A binder for the chaperone NapD from Chromatiales had to cover the nonpolar side chains of an exposed β-sheet while accommodating the charges around them, most of them acidic. Every structure and outcome described here was computed, and none rests on a binding measurement.

Target sequence: MDASTRAAVLKGPGAGQLHVASVIVHCRPEKLQSLKAWLIEQEGVEIPVSSPEGKLVVVSESDSERAIADLMQMIGDRPGVLNTAMVYHEIIDNEDDSP

Starting binder: HKRKKKIKKILKKIFKKIQEKFEKQKAQLPGGEAEEILKFLKKIKFNLENEEDDEEIEKLAEKLLKKLDEGGSNMDSIKAILAVFLKIFKKLLQ

Co-folded model of the target and the binder:
Amino acid sequence: MDASTRAAVLKGPGAGQLHVASVIVHCRPEKLQSLKAWLIEQEGVEIPVSSPEGKLVVVSESDSERAIADLMQMIGDRPGVLNTAMVYHEIIDNEDDSP
Amino acid sequence: HKRKKKIKKILKKIFKKIQEKFEKQKAQLPGGEAEEILKFLKKIKFNLENEEDDEEIEKLAEKLLKKLDEGGSNMDSIKAILAVFLKIFKKLLQ
């Protein structure tokens, strides 16, 4: 069963992979709504949980670990963001072995 | 089928992590809140292990996430992991 190994070689590492990660963000409360508005414009980003105190759970779906790191950097540069921390990261193959 | 089995294996792994984090943090919860959360976790685990009622799993996980958020608890890491669980679970249902 070398088909999956051959597919990885032909497509390269990370090709056909989906990265799902969660990031905890803490920001100043008065900046919460502007941060949320900016976040929902970012590709693959959701905010399933947020609080008035300025804590957010941000979920990112992307095709690379680099995209997650870039997102975290951009979030940290937003006005009022006090800290960010990635909590969990999972990789799912987009393609599966066919019949 | 084969893809769904791989995703379910990943979901079981993620859920085990949620359970481990909860066990470490449950002493921080007041009153019966820990017992309510444990009820959700047990029901999700049962349906996940028996591969039954996928829609019920999603519903329970969404209710649990809302419960954790509304309780004002310091369960941020569990909420964050559960949010990943839900995101991946919804892909299973598509």

This 94-residue minibinder was the first baseline. Its helix 4 laid Ala80, Val84 and Ile88 against the sheet, while Asp76, Lys87 and Lys91 formed salt bridges. Helix 1 met target Tyr88, Glu90 and Ile92, and helix 3 rested on target Val49 in a loop. All mutations below were in the binder.

The first variant, Ile14→Met with Lys79→Trp, underperformed greatly in silico. Met14 kept the contact with target Tyr88. Lys79 had only grazed target Val57, whereas tryptophan lay against both Val57 and Lys55, and binder Ala80 lost target Ile24. The ring may have shifted helix 4, although neither mutation was tested alone.

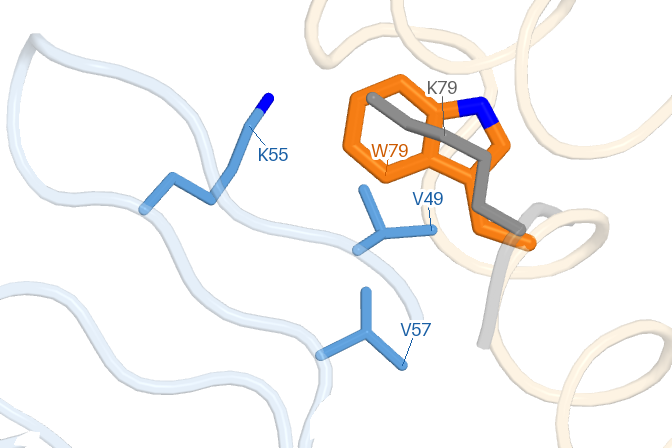
Lys79→Trp beside target Val49, Lys55 and Val57, with the old side chain gray, the new one orange and target residues blue. In every panel, a dashed line is a polar contact in that particular model; the description keeps to bonds found in a majority of the models.

Computed binding went down sharply with Lys13→Tyr, Ile14→Met, Ile81→Tyr and Lys87→Met. Replacing the lysines removed salt bridges from position 13 to target Glu90 and from position 87 to target Glu46 and Glu61. Tyr81 added a contact with target Val87, but the lost charge pairing plausibly outweighed it.

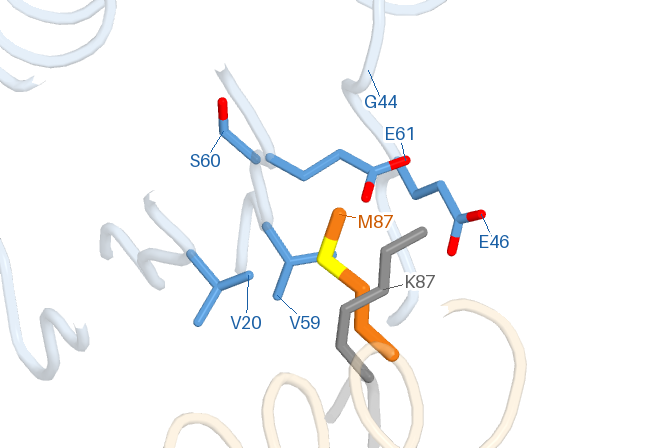
Lys87→Met among target Val20, Glu46, Val59 and Glu61.

Together, Lys13→Asn, Leu65→Val, Asp69→Ile and Ile88→Tyr were computed to be highly unfavorable. No reliable placement of the binder emerged, so new contacts could not be assigned. Ile88 had fitted among target Val20, Glu90 and Ile92, where tyrosine may have been too bulky, and Asn13 lacked the charge for a salt bridge.

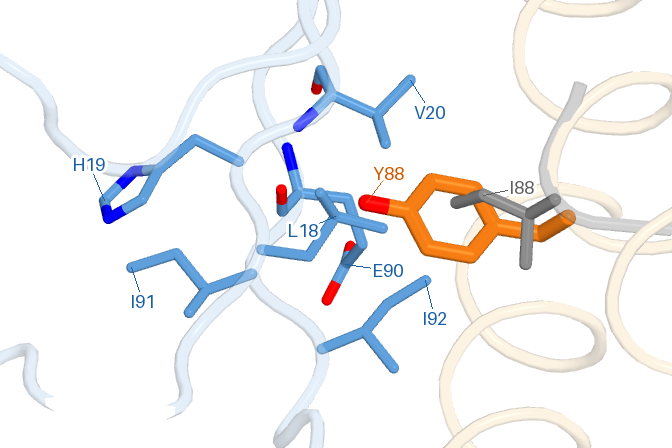
Ile88→Tyr, overlaid on the earlier pose, near target Val20, Glu90 and Ile92.

Leu65→His with Ile88→Ala sent computed binding far down. His65 still touched target Val49, but Ala88 gave up target Val20 and Glu90 and scarcely reached Ile92. A methyl group probably left this part of the interface underfilled.

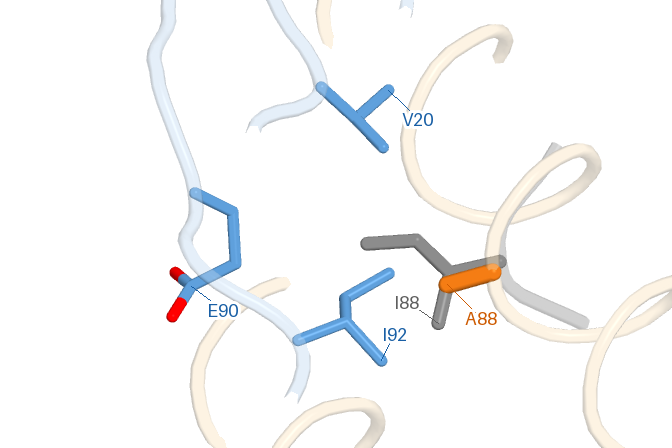
Ile88→Ala facing target Val20, Glu90 and Ile92.

Lys2→Ala with Asp69→Glu was computed to be roughly neutral, and the starting design remained the baseline. Position 2 lost only a glancing contact with target Asp97, while the longer acid at 69 lay against target Val49 as before.

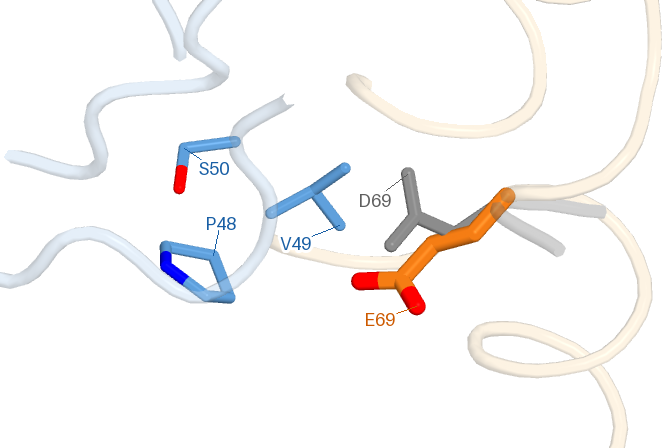
Asp69→Glu beside target Pro48, Val49 and Ser50.

A variant carrying Lys6→Met, Leu38→Glu, Asp69→Asn and Lys91→Arg outperformed the baseline in silico and replaced it. Met6 reached target Asp93, where lysine had made no lasting contact. Asn69 kept target Val49 and added a hydrogen bond to the backbone of target Ser50; an amide can donate such a bond, as a carboxylate cannot. Arg91 preserved the contact with target Leu18 and the salt bridge to Glu61, and position 38 stayed off the interface. All four mutations were carried forward, with their separate contributions unresolved.

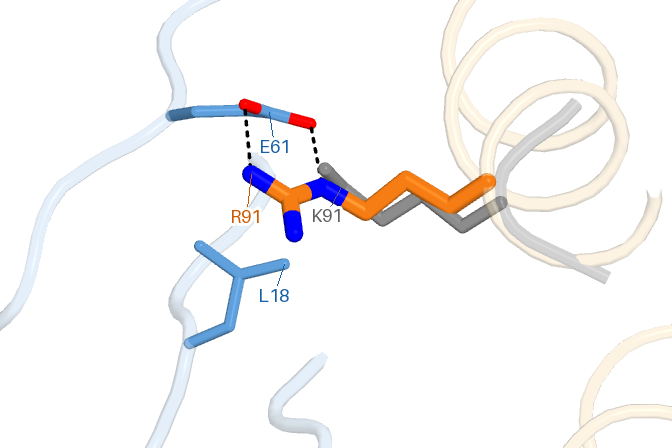
Lys91→Arg with target Leu18 and Glu61.

Arg3→Gln, Lys13→Val, Ile14→Tyr and Leu65→Phe underperformed this baseline by a wide margin in silico. The variant had no dependable bound arrangement. Previously, Arg3 had hydrogen-bonded to the backbone of target Asp93, Lys13 had paired with target Glu90, and Ile14 had touched target Tyr88. Altering all three may have unseated helix 1.

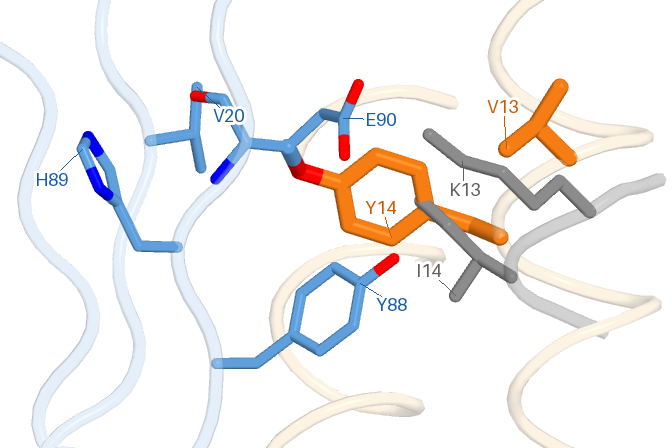
Ile14→Tyr and Lys13→Val near target Tyr88, His89 and Glu90.

The combination of Leu65→Tyr, Asp76→Leu, Ala80→Phe and Ala83→Ile was computed to be strongly unfavorable. Phe80 gained target Val57 and Ile83 gained target Val59. However, position 76 lost target Ile24 and its salt bridge to Lys55, and binder Asn69 let go of target Val49 and Ser50. Large side chains in place of the alanines may have wedged neighboring contacts apart.

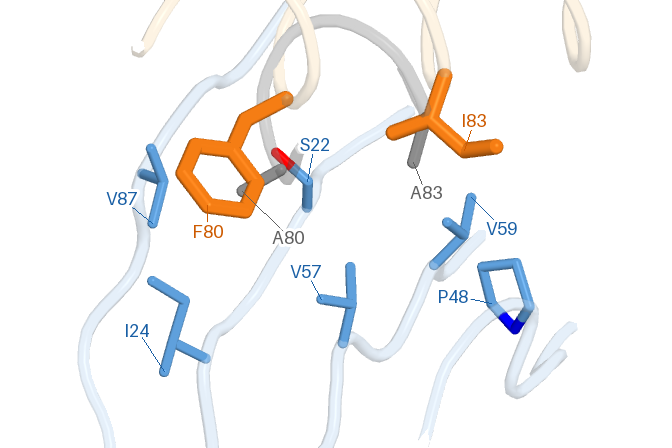
Ala80→Phe and Ala83→Ile against target Ser22, Ile24, Pro48, Val57 and Val59.

With Ile7→Leu, Gln25→Lys, Phe40→Leu and Ile88→Val, computed binding hardly moved, and the baseline stood. Val88 lost target Val20 and Glu90 but, unlike alanine, still pressed on Ile92. Leu7 also settled against target Ile92, perhaps compensating for the shorter side chain at 88. Positions 25 and 40 had no persistent target partners.

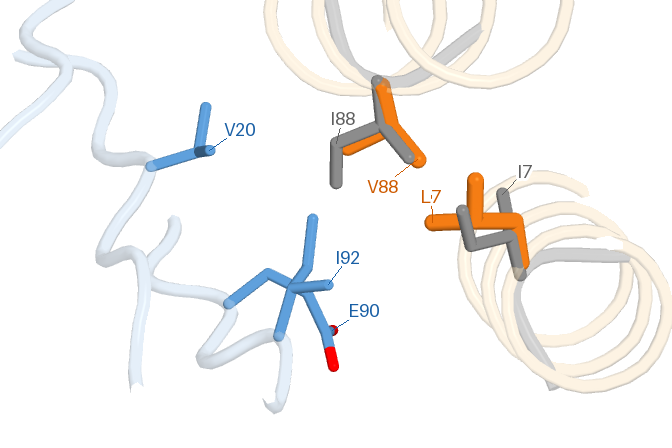
Ile88→Val and Ile7→Leu near target Val20, Glu90 and Ile92.

Ile10→Thr, Asn69→Asp, Ala80→Gly and Val84→Ile drove computed binding steeply down. Ile84 added target Val59, but Thr10 lost target Ile92 and Asp69 lost the hydrogen bond to target Ser50. Gly80 retained its backbone hydrogen bond to target Ser22, yet had no side chain to cover target Ile24 and Val87. The accumulated losses probably exceeded the gain.

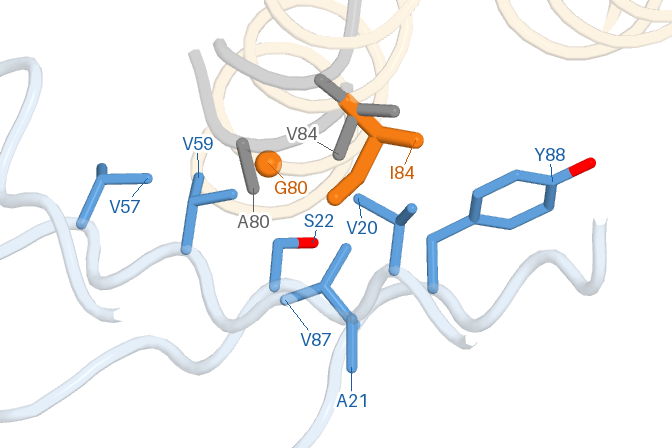
Val84→Ile and Ala80→Gly over target Val20, Ser22, Val59, Val87 and Tyr88.

In silico, Ile14→Val with Ile88→Gly underperformed severely. Val14 kept target Tyr88 and added Glu90, whereas Gly88 retained only a faint contact with target Ile92. As with alanine, an unfilled space at 88 seemed the likelier cause, and glycine also tends to destabilize helices.

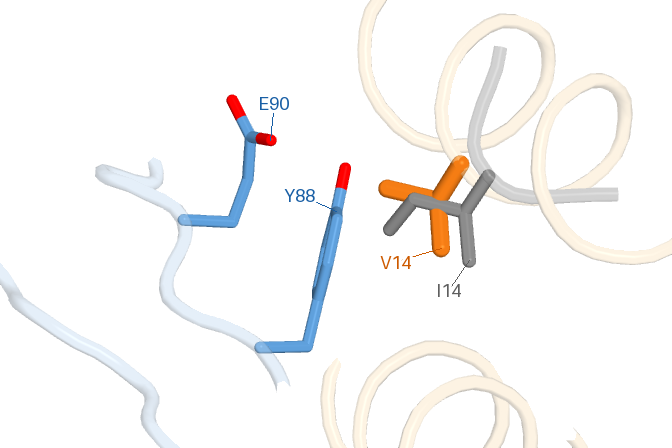
Ile14→Val beside target Tyr88 and Glu90.

Lys17→His, Lys79→Asp, Ile81→Val and Lys87→Arg roughly matched the baseline in silico and were not retained. His17 and Val81 both stayed on target Tyr88, and Arg87 preserved the salt bridges to target Glu46 and Glu61. Asp79 took over the pairing with target Lys55 from binder Asp76. The charge pairing thus survived, which may explain the tolerance.

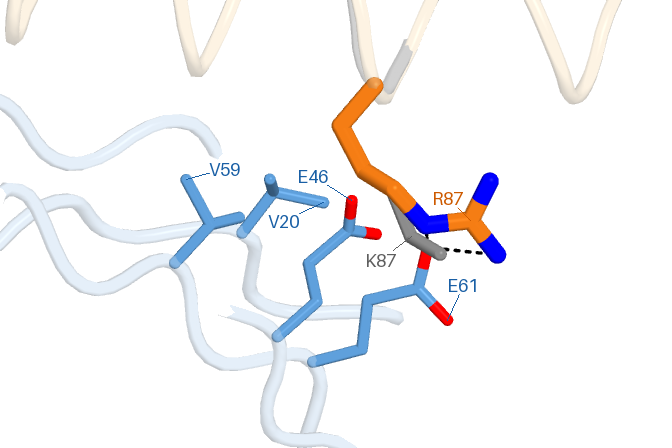
Lys87→Arg among target Val20, Glu46, Val59 and Glu61.

Computed binding went up with Arg3→Tyr and Gly32→Lys, and this variant became the baseline. Tyr3 kept the hydrogen bond to the backbone of target Asp93 and the contact with Asn94, and extended to target Glu95. Position 32 did not engage the target before or after, but replacing glycine may have steadied helix 2. Either mutation could have supplied the gain.

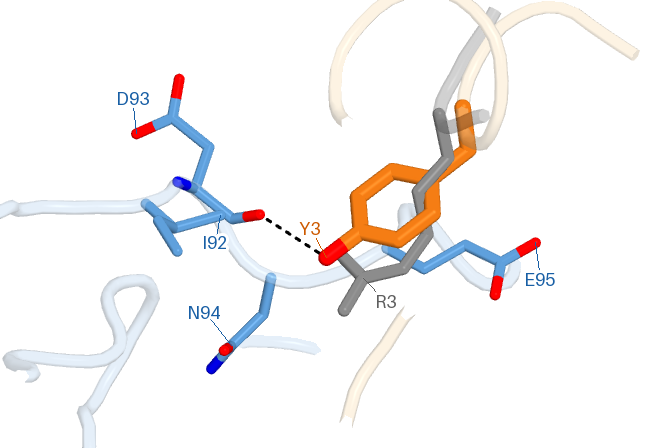
Arg3→Tyr alongside target Ile92, Asp93, Asn94 and Glu95.

Pairing Asn69→Ile with Val84→Trp was computed to be very unfavorable, and the binder could not be placed with confidence. Val84 had sat centrally among target Val20, Ala21, Ser22 and Tyr88, probably with too little room for an indole. The Ile69 side chain also could not hydrogen-bond to target Ser50.

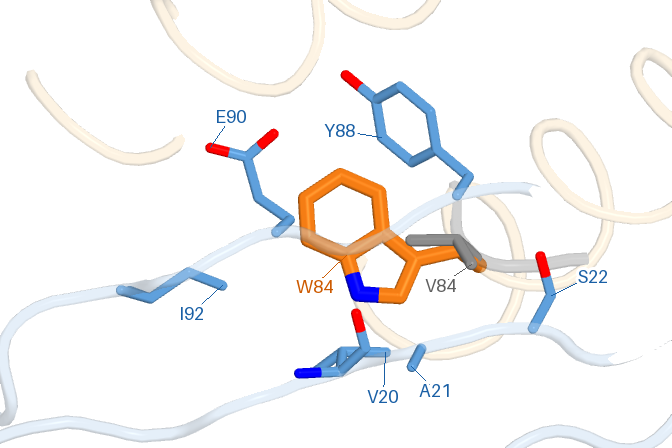
Val84→Trp, overlaid on the earlier pose, near target Val20, Ala21, Ser22 and Tyr88.

The variant with Ile10→Lys, Lys17→Arg, Asp76→Leu and Ile88→Met underperformed in silico. Lys10 exchanged its contact with target Ile92 for a salt bridge to Glu90 and a hydrogen bond to the backbone of target Ile91. Leu76 lay against target Lys55 without balancing its charge, Met88 lost target Val20, and binder Asn69 lost its bond to target Ser50. The new polar contacts apparently did not repay these losses.

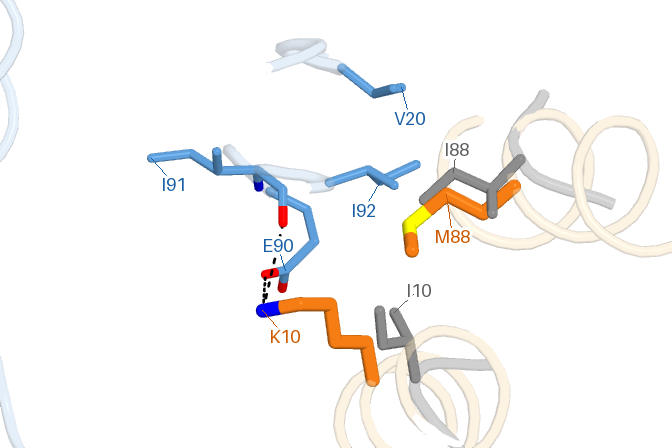
Ile88→Met and Ile10→Lys near target Val20, Glu90, Ile91 and Ile92.

Tyr3→Phe with Ala80→Lys brought computed binding down markedly and left no trustworthy model of the complex. Phenylalanine lacked the hydroxyl that may have bonded to target Asp93. Lysine put a long, charged chain where alanine had fitted against target Ile24 and Val87, plausibly the greater disturbance.

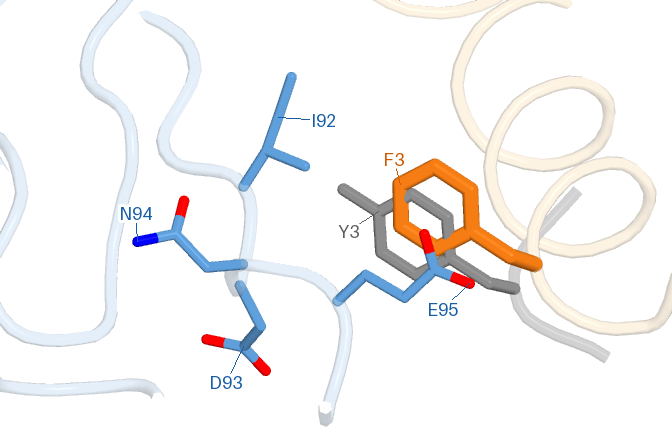
Tyr3→Phe, overlaid on the earlier pose, near target Asp93, Asn94 and Glu95.

The best design overall therefore carried Arg3→Tyr, Lys6→Met, Gly32→Lys, Leu38→Glu, Asp69→Asn and Lys91→Arg. It outperformed the starting design in silico, and its interface was predicted with confidence.

Final binder: HKYKKMIKKILKKIFKKIQEKFEKQKAQLPGKEAEEIEKFLKKIKFNLENEEDDEEIEKLAEKLLKKLNEGGSNMDSIKAILAVFLKIFKRLLQ

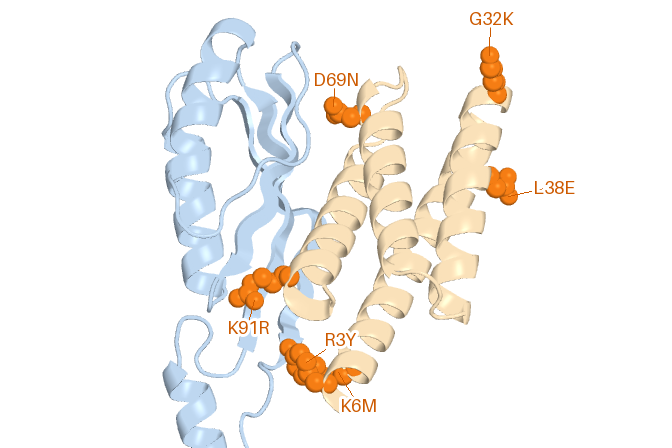
The final complex, with the target pale blue, the binder pale orange and side chains that differ from the start as orange spheres.

The predictions favored a closely fitted helix 4: alanine at 80 and 83, valine at 84, and a branched aliphatic residue at 88 long enough to reach target Ile92. Around this core they favored complementary charges, with lysine or arginine at 87 and 91 for target Glu46 and Glu61, lysine at 13 for target Glu90, and an aspartate near target Lys55. At the edges, the preferred designs kept aliphatic packing on target Tyr88 and bonded to the target backbone through Asn69 and Tyr3. Because mutations always came in groups, each preference remained an inference. The changes to avoid, by these predictions, were bulky residues at 80 or 84, alanine, glycine or tyrosine at 88, and the exchange of salt bridges for extra nonpolar contact.